The binder covered a largely helical surface, bordered by loops, where aromatic and methionine side chains lay among charged ones. The target was a bacterial large polyvalent protein-associated domain-containing protein, possibly a single domain of it.

Target sequence: MDEDIFGKKDNSFNYQMLSRLKQDCNYFLGNGNRSERSLWAGSVDGQIAEMKSLWEQFSEDEKPEWLTYEEILDYEKKMKQDELKEEDK

Starting minibinder, 77 residues: SLFSSNSAENLLKRKMLFKMIETDIRRQTDDDSDIRRLRRIQEQGENGMSNKEVARRIKAILEKYGLLDQYVQYFEQ

This is the structural model for those sequences.
Amino acid sequence: MDEDIFGKKDNSFNYQMLSRLKQDCNYFLGNGNRSERSLWAGSVDGQIAEMKSLWEQFSEDEKPEWLTYEEILDYEKKMKQDELKEEDK
Amino acid sequence: SLFSSNSAENLLKRKMLFKMIETDIRRQTDDDSDIRRLRRIQEQGENGMSNKEVARRIKAILEKYGLLDQYVQYFEQ
């Protein structure tokens, strides 16, 4: 069996989705001018919940190198508005 | 391709794909008319429209917004 096409979890799509959720957060914090309209989930709370849920679905050895849970929590903190008045890092 | 079969996995991924496309359109315009068209296409796919025709209609909307290259992998890969 040279490929695990059927009956196997498709990590490629899930990595792309998680990367897109992160990119939406970056857009929200940058050129998106904190507009929830540009978030995949349509709200800050929903966006963070989807990122956590999808991230947790990966087994420990399959978690992406480019996104840690700590970074998801940092996105949550920045996106809930306190970032403009004080910077946590 | 997400449109090659109606497996449970493909149906779930299509729902996520529709929301990705809607979000990209919202970044280009405040006009929701094509977002409503996407939702109608999704509904029509659930009511008998072939996956080939659904994919064709989605690609037409993507092309209108210059998004087709970003999404080609979901149709032909």
């Amino acid at each position: 069996m040279d490929e695990d096409i059927f009956g196997k979890k498709d990590n490629s799509f899930n990595y792309q989705m998680l990367s897109r959720l992160k990119q939406d957060c970056n857009y929200f914090l940058g050129n998106g001018n904190r507009s929830e309209r540009s978030l995949w989930a349509g709200s800050v709370d929903g966006q963070i919940a989807e990122m956590k849920s999808l991230w947790e679905q990966f087994s420990e050895d399959e978690k992406p190198e480019w996104l840690t849970y700590e970074e998801i929590l940092d996105y949550e903190k920045k996106m809930k508005q306190d970032e403009l008045k004080e910077e946590d890092k | 391709s997400l449109f090659s079969s109606n497996s449970a996995e493909n149906l779930l991924k299509r729902k996520m794909l529709f929301k990705m496309i809607e979000t990209d359109i919202r970044r280009q315009t405040d006009d929701d008319s094509d977002i409503r068209r996407l939702r109608r296409i999704q509904e029509q796919g659930e009511n008998g429209m072939s996956n080939k025709e659904v994919a064709r209609r989605i690609k037409a909307i993507l092309e209108k917004y210059g998004l087709l290259d970003q999404y080609v992998q979901y149709f032909e890969q």

All structures and binding effects described here were computed, not measured. Binder helix 1 ran across target F13, M17, R20 and W40, while helix 4 lay near target F13 and Q16. Each design was made from the baseline, the best sequence up to that point, and compared with it.

M20R replaced a helix 1 methionine that lay against target F13, M17, R20 and W40, with a backbone hydrogen bond to target R20. The calculation strongly disfavored it. No reliable binding mode emerged, perhaps because a positive charge was poorly accommodated between nonpolar groups and a target arginine.

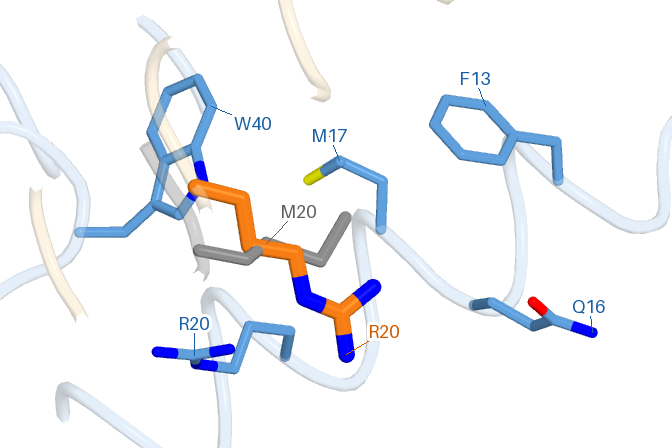
Binder M20R, with the old side chain in gray, the new one in orange, and target F13, Q16, M17, R20 and W40 in blue. Only one of the repeated predictions is pictured each time, with dashes for its possible hydrogen bonds; the text counts only contacts that most of the models share.

E9R/Q73F changed a helix 1 glutamate near the like-charged target D10 and a helix 4 glutamine hydrogen-bonded to target Q16. This design far outperformed the start in silico and became the baseline. Binder R9 formed a salt bridge with target D10, whereas F73 only grazed target Q16. Relief of charge repulsion was a plausible contributor, but neither substitution was tested alone.

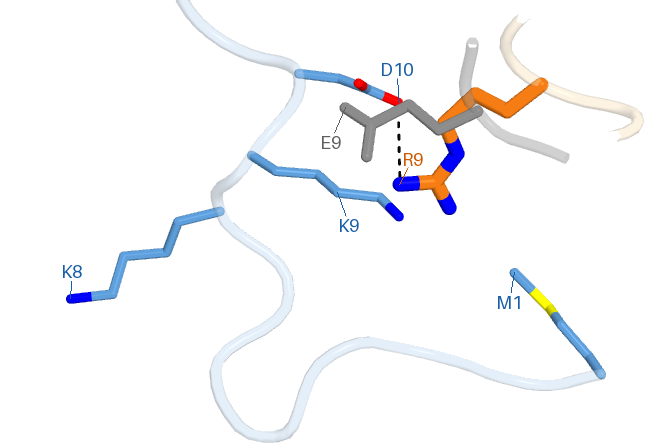
Binder E9R beside target K8, K9 and D10.

K13M removed a helix 1 lysine that paired with target D10 and rested on target F13. It was predicted to be highly deleterious. The complex could not be modelled with confidence; loss of charge complementarity was one possible cause.

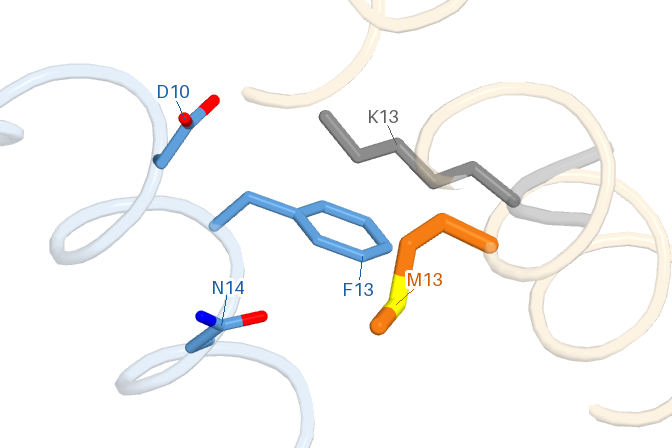
Binder K13M with target D10, F13 and N14.

K13M/D32E combined the same substitution with a longer acid in helix 2, where binder D32 had no persistent target contact. The pair was heavily disfavored by the calculation. Binder E32 gained a salt bridge to target R37, and M13 retained contact with target F13 but not D10. The new ion pair apparently could not compensate for losing the lysine.

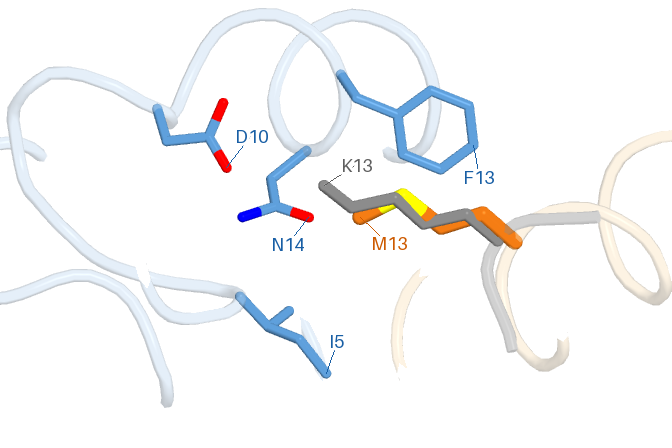
Binder K13M near target I5, D10, F13 and N14.

L2V shortened a loop residue near the binder's N terminus that touched target F13. It was expected to enhance affinity and was carried forward. Valine touched the same ring, so the contacts did not explain the gain.

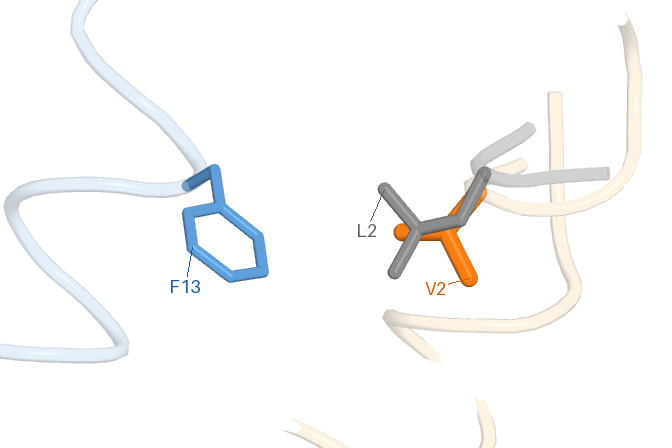
Binder L2V next to target F13.

K13R/F73Q altered the binder lysine, which now contacted only target F13, and the phenylalanine, which in this baseline lay against target S12, F13 and Q16. The design underperformed in silico. Binder R13 kept the ring contact and paired with target D10; Q73 touched only target Q16, which binder Y74 also reached. Reduced packing at position 73 may have outweighed the salt bridge, although the effects were not separated.

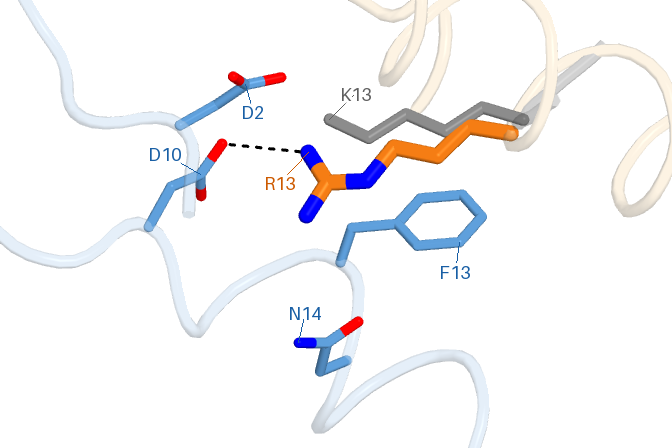
Binder K13R with target D2, D10, F13 and N14.

M16K replaced a helix 1 methionine that contacted target F13, M17 and W40 and made a backbone hydrogen bond to that tryptophan. The calculation favored it, and it joined the baseline. Lysine preserved all these interactions and added a salt bridge to target E50. Its aliphatic stem probably stood in for methionine while its amine reached the acid.

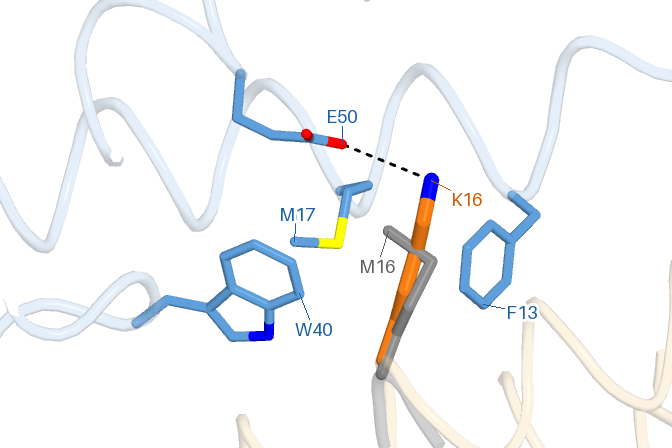
Binder M16K among target F13, M17, W40 and E50.

M20F put an aromatic ring in place of the methionine contacting target M17, R20 and W40. A large reduction in affinity was predicted. The ring additionally reached target L21, but the backbone hydrogen bond to target R20 disappeared, as did contact between binder F73 and target F13. A bulky, rigid group may have disturbed the surrounding fit.

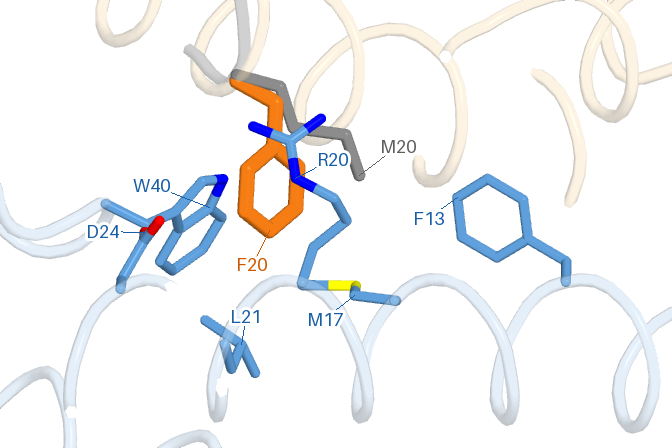
Binder M20F with target M17, R20, L21 and W40.

K13L/F73M changed two binder residues adjoining target F13, the latter also touching target S12 and Q16. It underperformed the baseline by a wide margin in silico. Leucine still met the ring, but methionine only brushed target Q16. Binder K16 also lost target M17, and binder M20 lost its packing against target R20, suggesting a broader loosening that could not be assigned to either substitution.

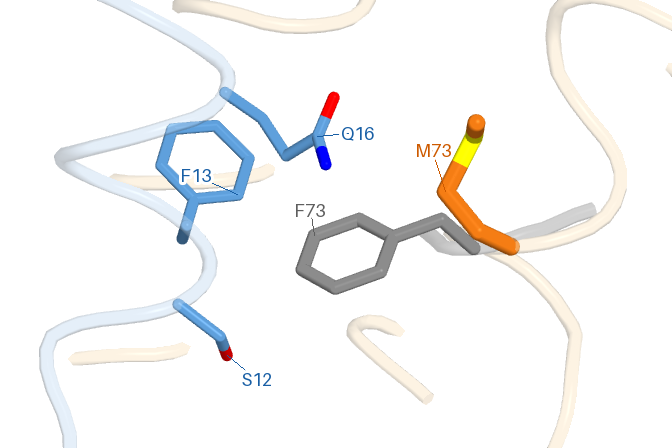
Binder F73M beside target S12, F13 and Q16.

M20L/F73Y exchanged the methionine facing target M17, R20 and W40 and the phenylalanine facing target S12, F13 and Q16. The combination was predicted to be strongly deleterious. Tyrosine hydrogen-bonded to target S12 and the F13 backbone; leucine kept the methionine's neighbors but lost the backbone hydrogen bond. That loss echoed M20F and was consistent with a preference for flexible methionine, though tyrosine may also have contributed.

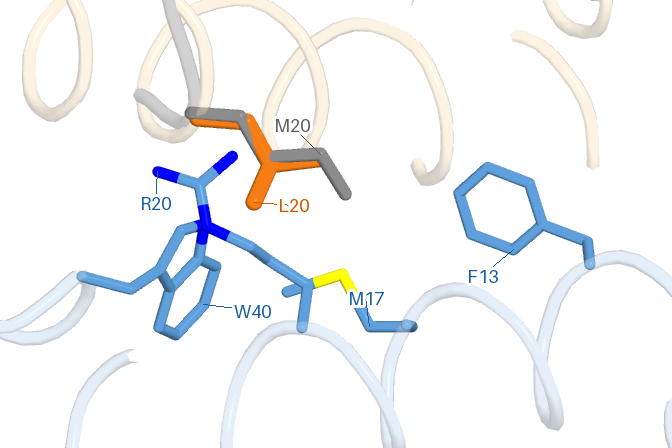
Binder M20L among target F13, M17, R20 and W40.

Y74K replaced a helix 4 tyrosine resting against target F13. The calculation disfavored it sharply. Lysine made only marginal contact with target Q16, and the binder shifted, separating its V2 from target F13 and breaking the hydrogen bond from its Y71 to target R20. Binder D32 gained a salt bridge to target R37, but this apparently did not replace the ring's role in seating helix 4.

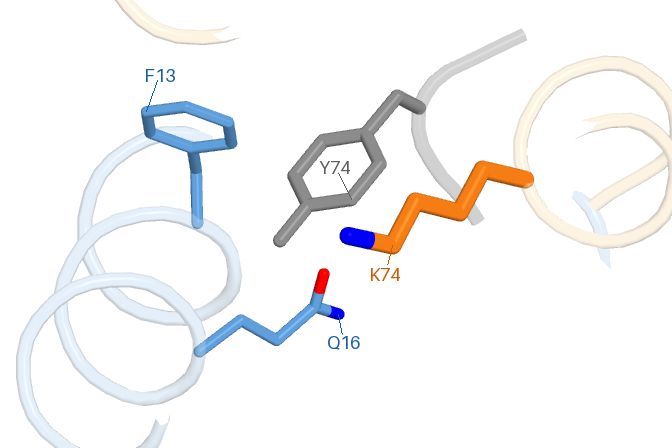
Binder Y74K near target F13 and Q16.

D24E lengthened the helix 1 aspartate that formed a salt bridge with target R20. It was expected to reduce affinity greatly. Glutamate kept the bridge and added packing against the arginine, while binder R9 and T23 gained contacts with target D10 and L39, respectively. These contacts left the result unexplained.

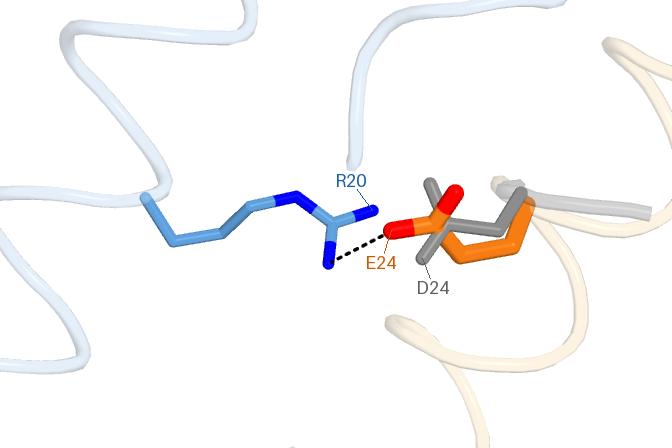
Binder D24E facing target R20.

R27Q/Y74T removed the tyrosine beside target F13 together with a helix 1 arginine that paired with target D24, lay against target Y27 and hydrogen-bonded to the target S38 backbone. The design fell far short of the baseline in silico. No dependable placement was obtained, plausibly because anchors on both helices were lost at once.

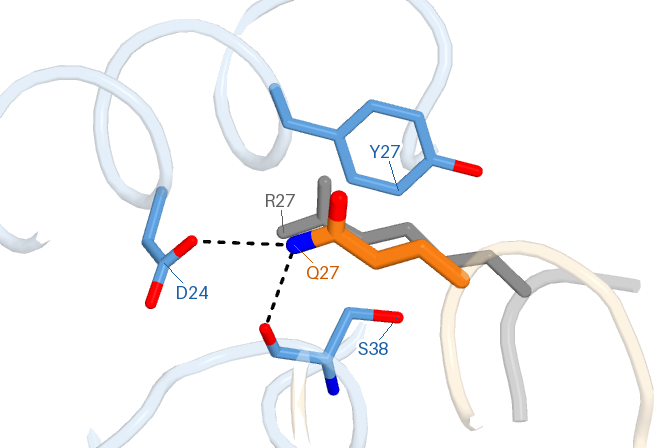
Binder R27Q with target D24, Y27 and S38.

Y74H substituted a smaller ring for the tyrosine touching target F13. It was predicted to be deleterious. Histidine maintained that contact, but neighboring binder F73 lost its own with target F13, suggesting that tyrosine better supported their joint packing.

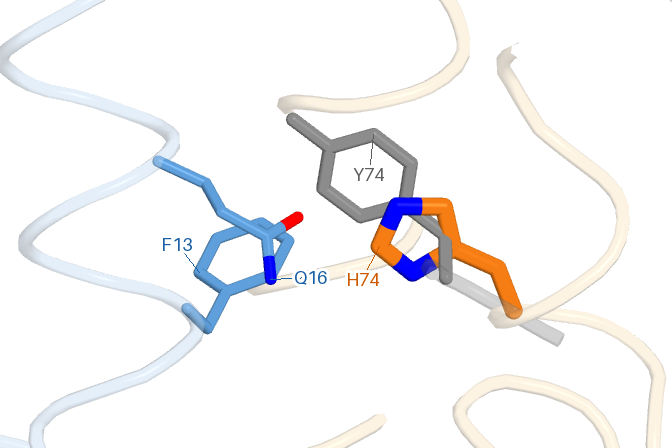
Binder Y74H beside target F13 and Q16.

D24Q/R27A neutralized the binder residues that formed salt bridges with target R20 and target D24, respectively. This design was strongly disfavored by the calculation. Glutamine hydrogen-bonded to target R20, alanine made no lasting contact, and binder M20 lost its backbone hydrogen bond. Dismantling the charge network was the likely cause, with each substitution's share unresolved.

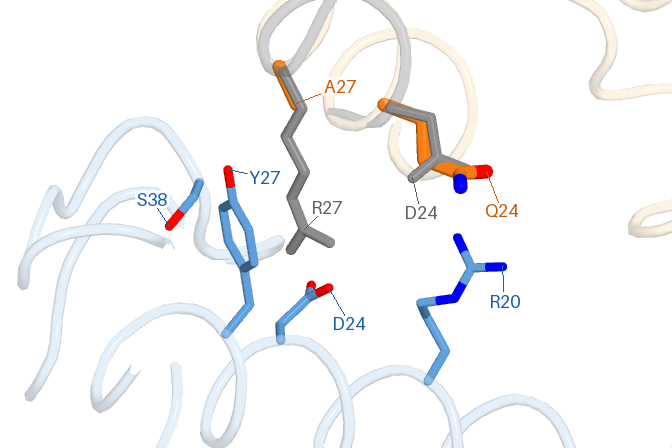
Binder D24Q/R27A with target R20, D24, Y27 and S38.

D24F replaced the aspartate paired with target R20 by a nonpolar ring. A large loss of affinity was expected. Phenylalanine lay against the arginine without a salt bridge. Together with the glutamate result, this suggested that both charge and short length mattered.

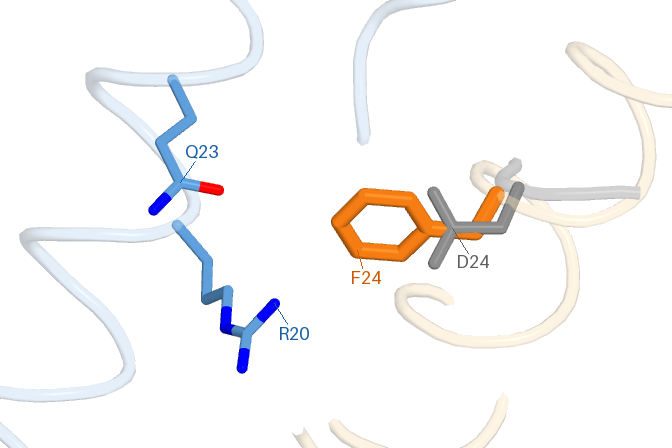
Binder D24F near target R20 and Q23.

F73L exchanged the ring spanning target S12, F13 and Q16 for a smaller aliphatic group. It underperformed in silico. Leucine reached only target Q16, implying that hydrophobicity without the ring's breadth was insufficient.

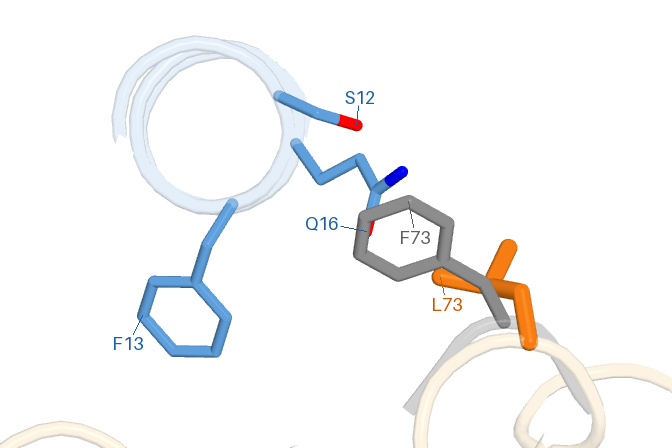
Binder F73L with target S12, F13 and Q16.

The best design overall carried L2V/E9R/M16K/Q73F. It was strongly favored over the start by the calculation, and its interface was modelled with confidence.

Final sequence: SVFSSNSARNLLKRKKLFKMIETDIRRQTDDDSDIRRLRRIQEQGENGMSNKEVARRIKAILEKYGLLDQYVFYFEQ

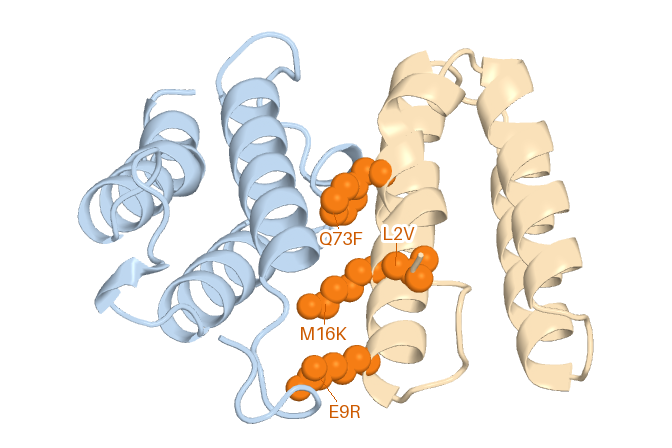
The final complex, with the target in pale blue, the binder in pale orange and side chains differing from the start as orange spheres.

The predictions favored a binder that surrounded target F13 with valine at position 2, lysines at 13 and 16, phenylalanine at 73 and tyrosine at 74. Against target M17 and W40, they preferred long, flexible side chains: lysine at binder position 16, where the charge could reach target E50, and uncharged methionine at 20. The polar region was best served by a short acid at binder position 24 for target R20, and an arginine at 27 for target D24, Y27 and S38, although that arginine was only replaced in combination. Arginine at binder position 9 avoided an acid near target D10, but its salt bridge did not persist in the final model. The calculations argued against nonpolar replacements at binder position 13, charged, branched or aromatic residues at 20, longer or neutral residues at 24, and giving up the six-membered rings at 73 and 74, even where a substitution added contacts.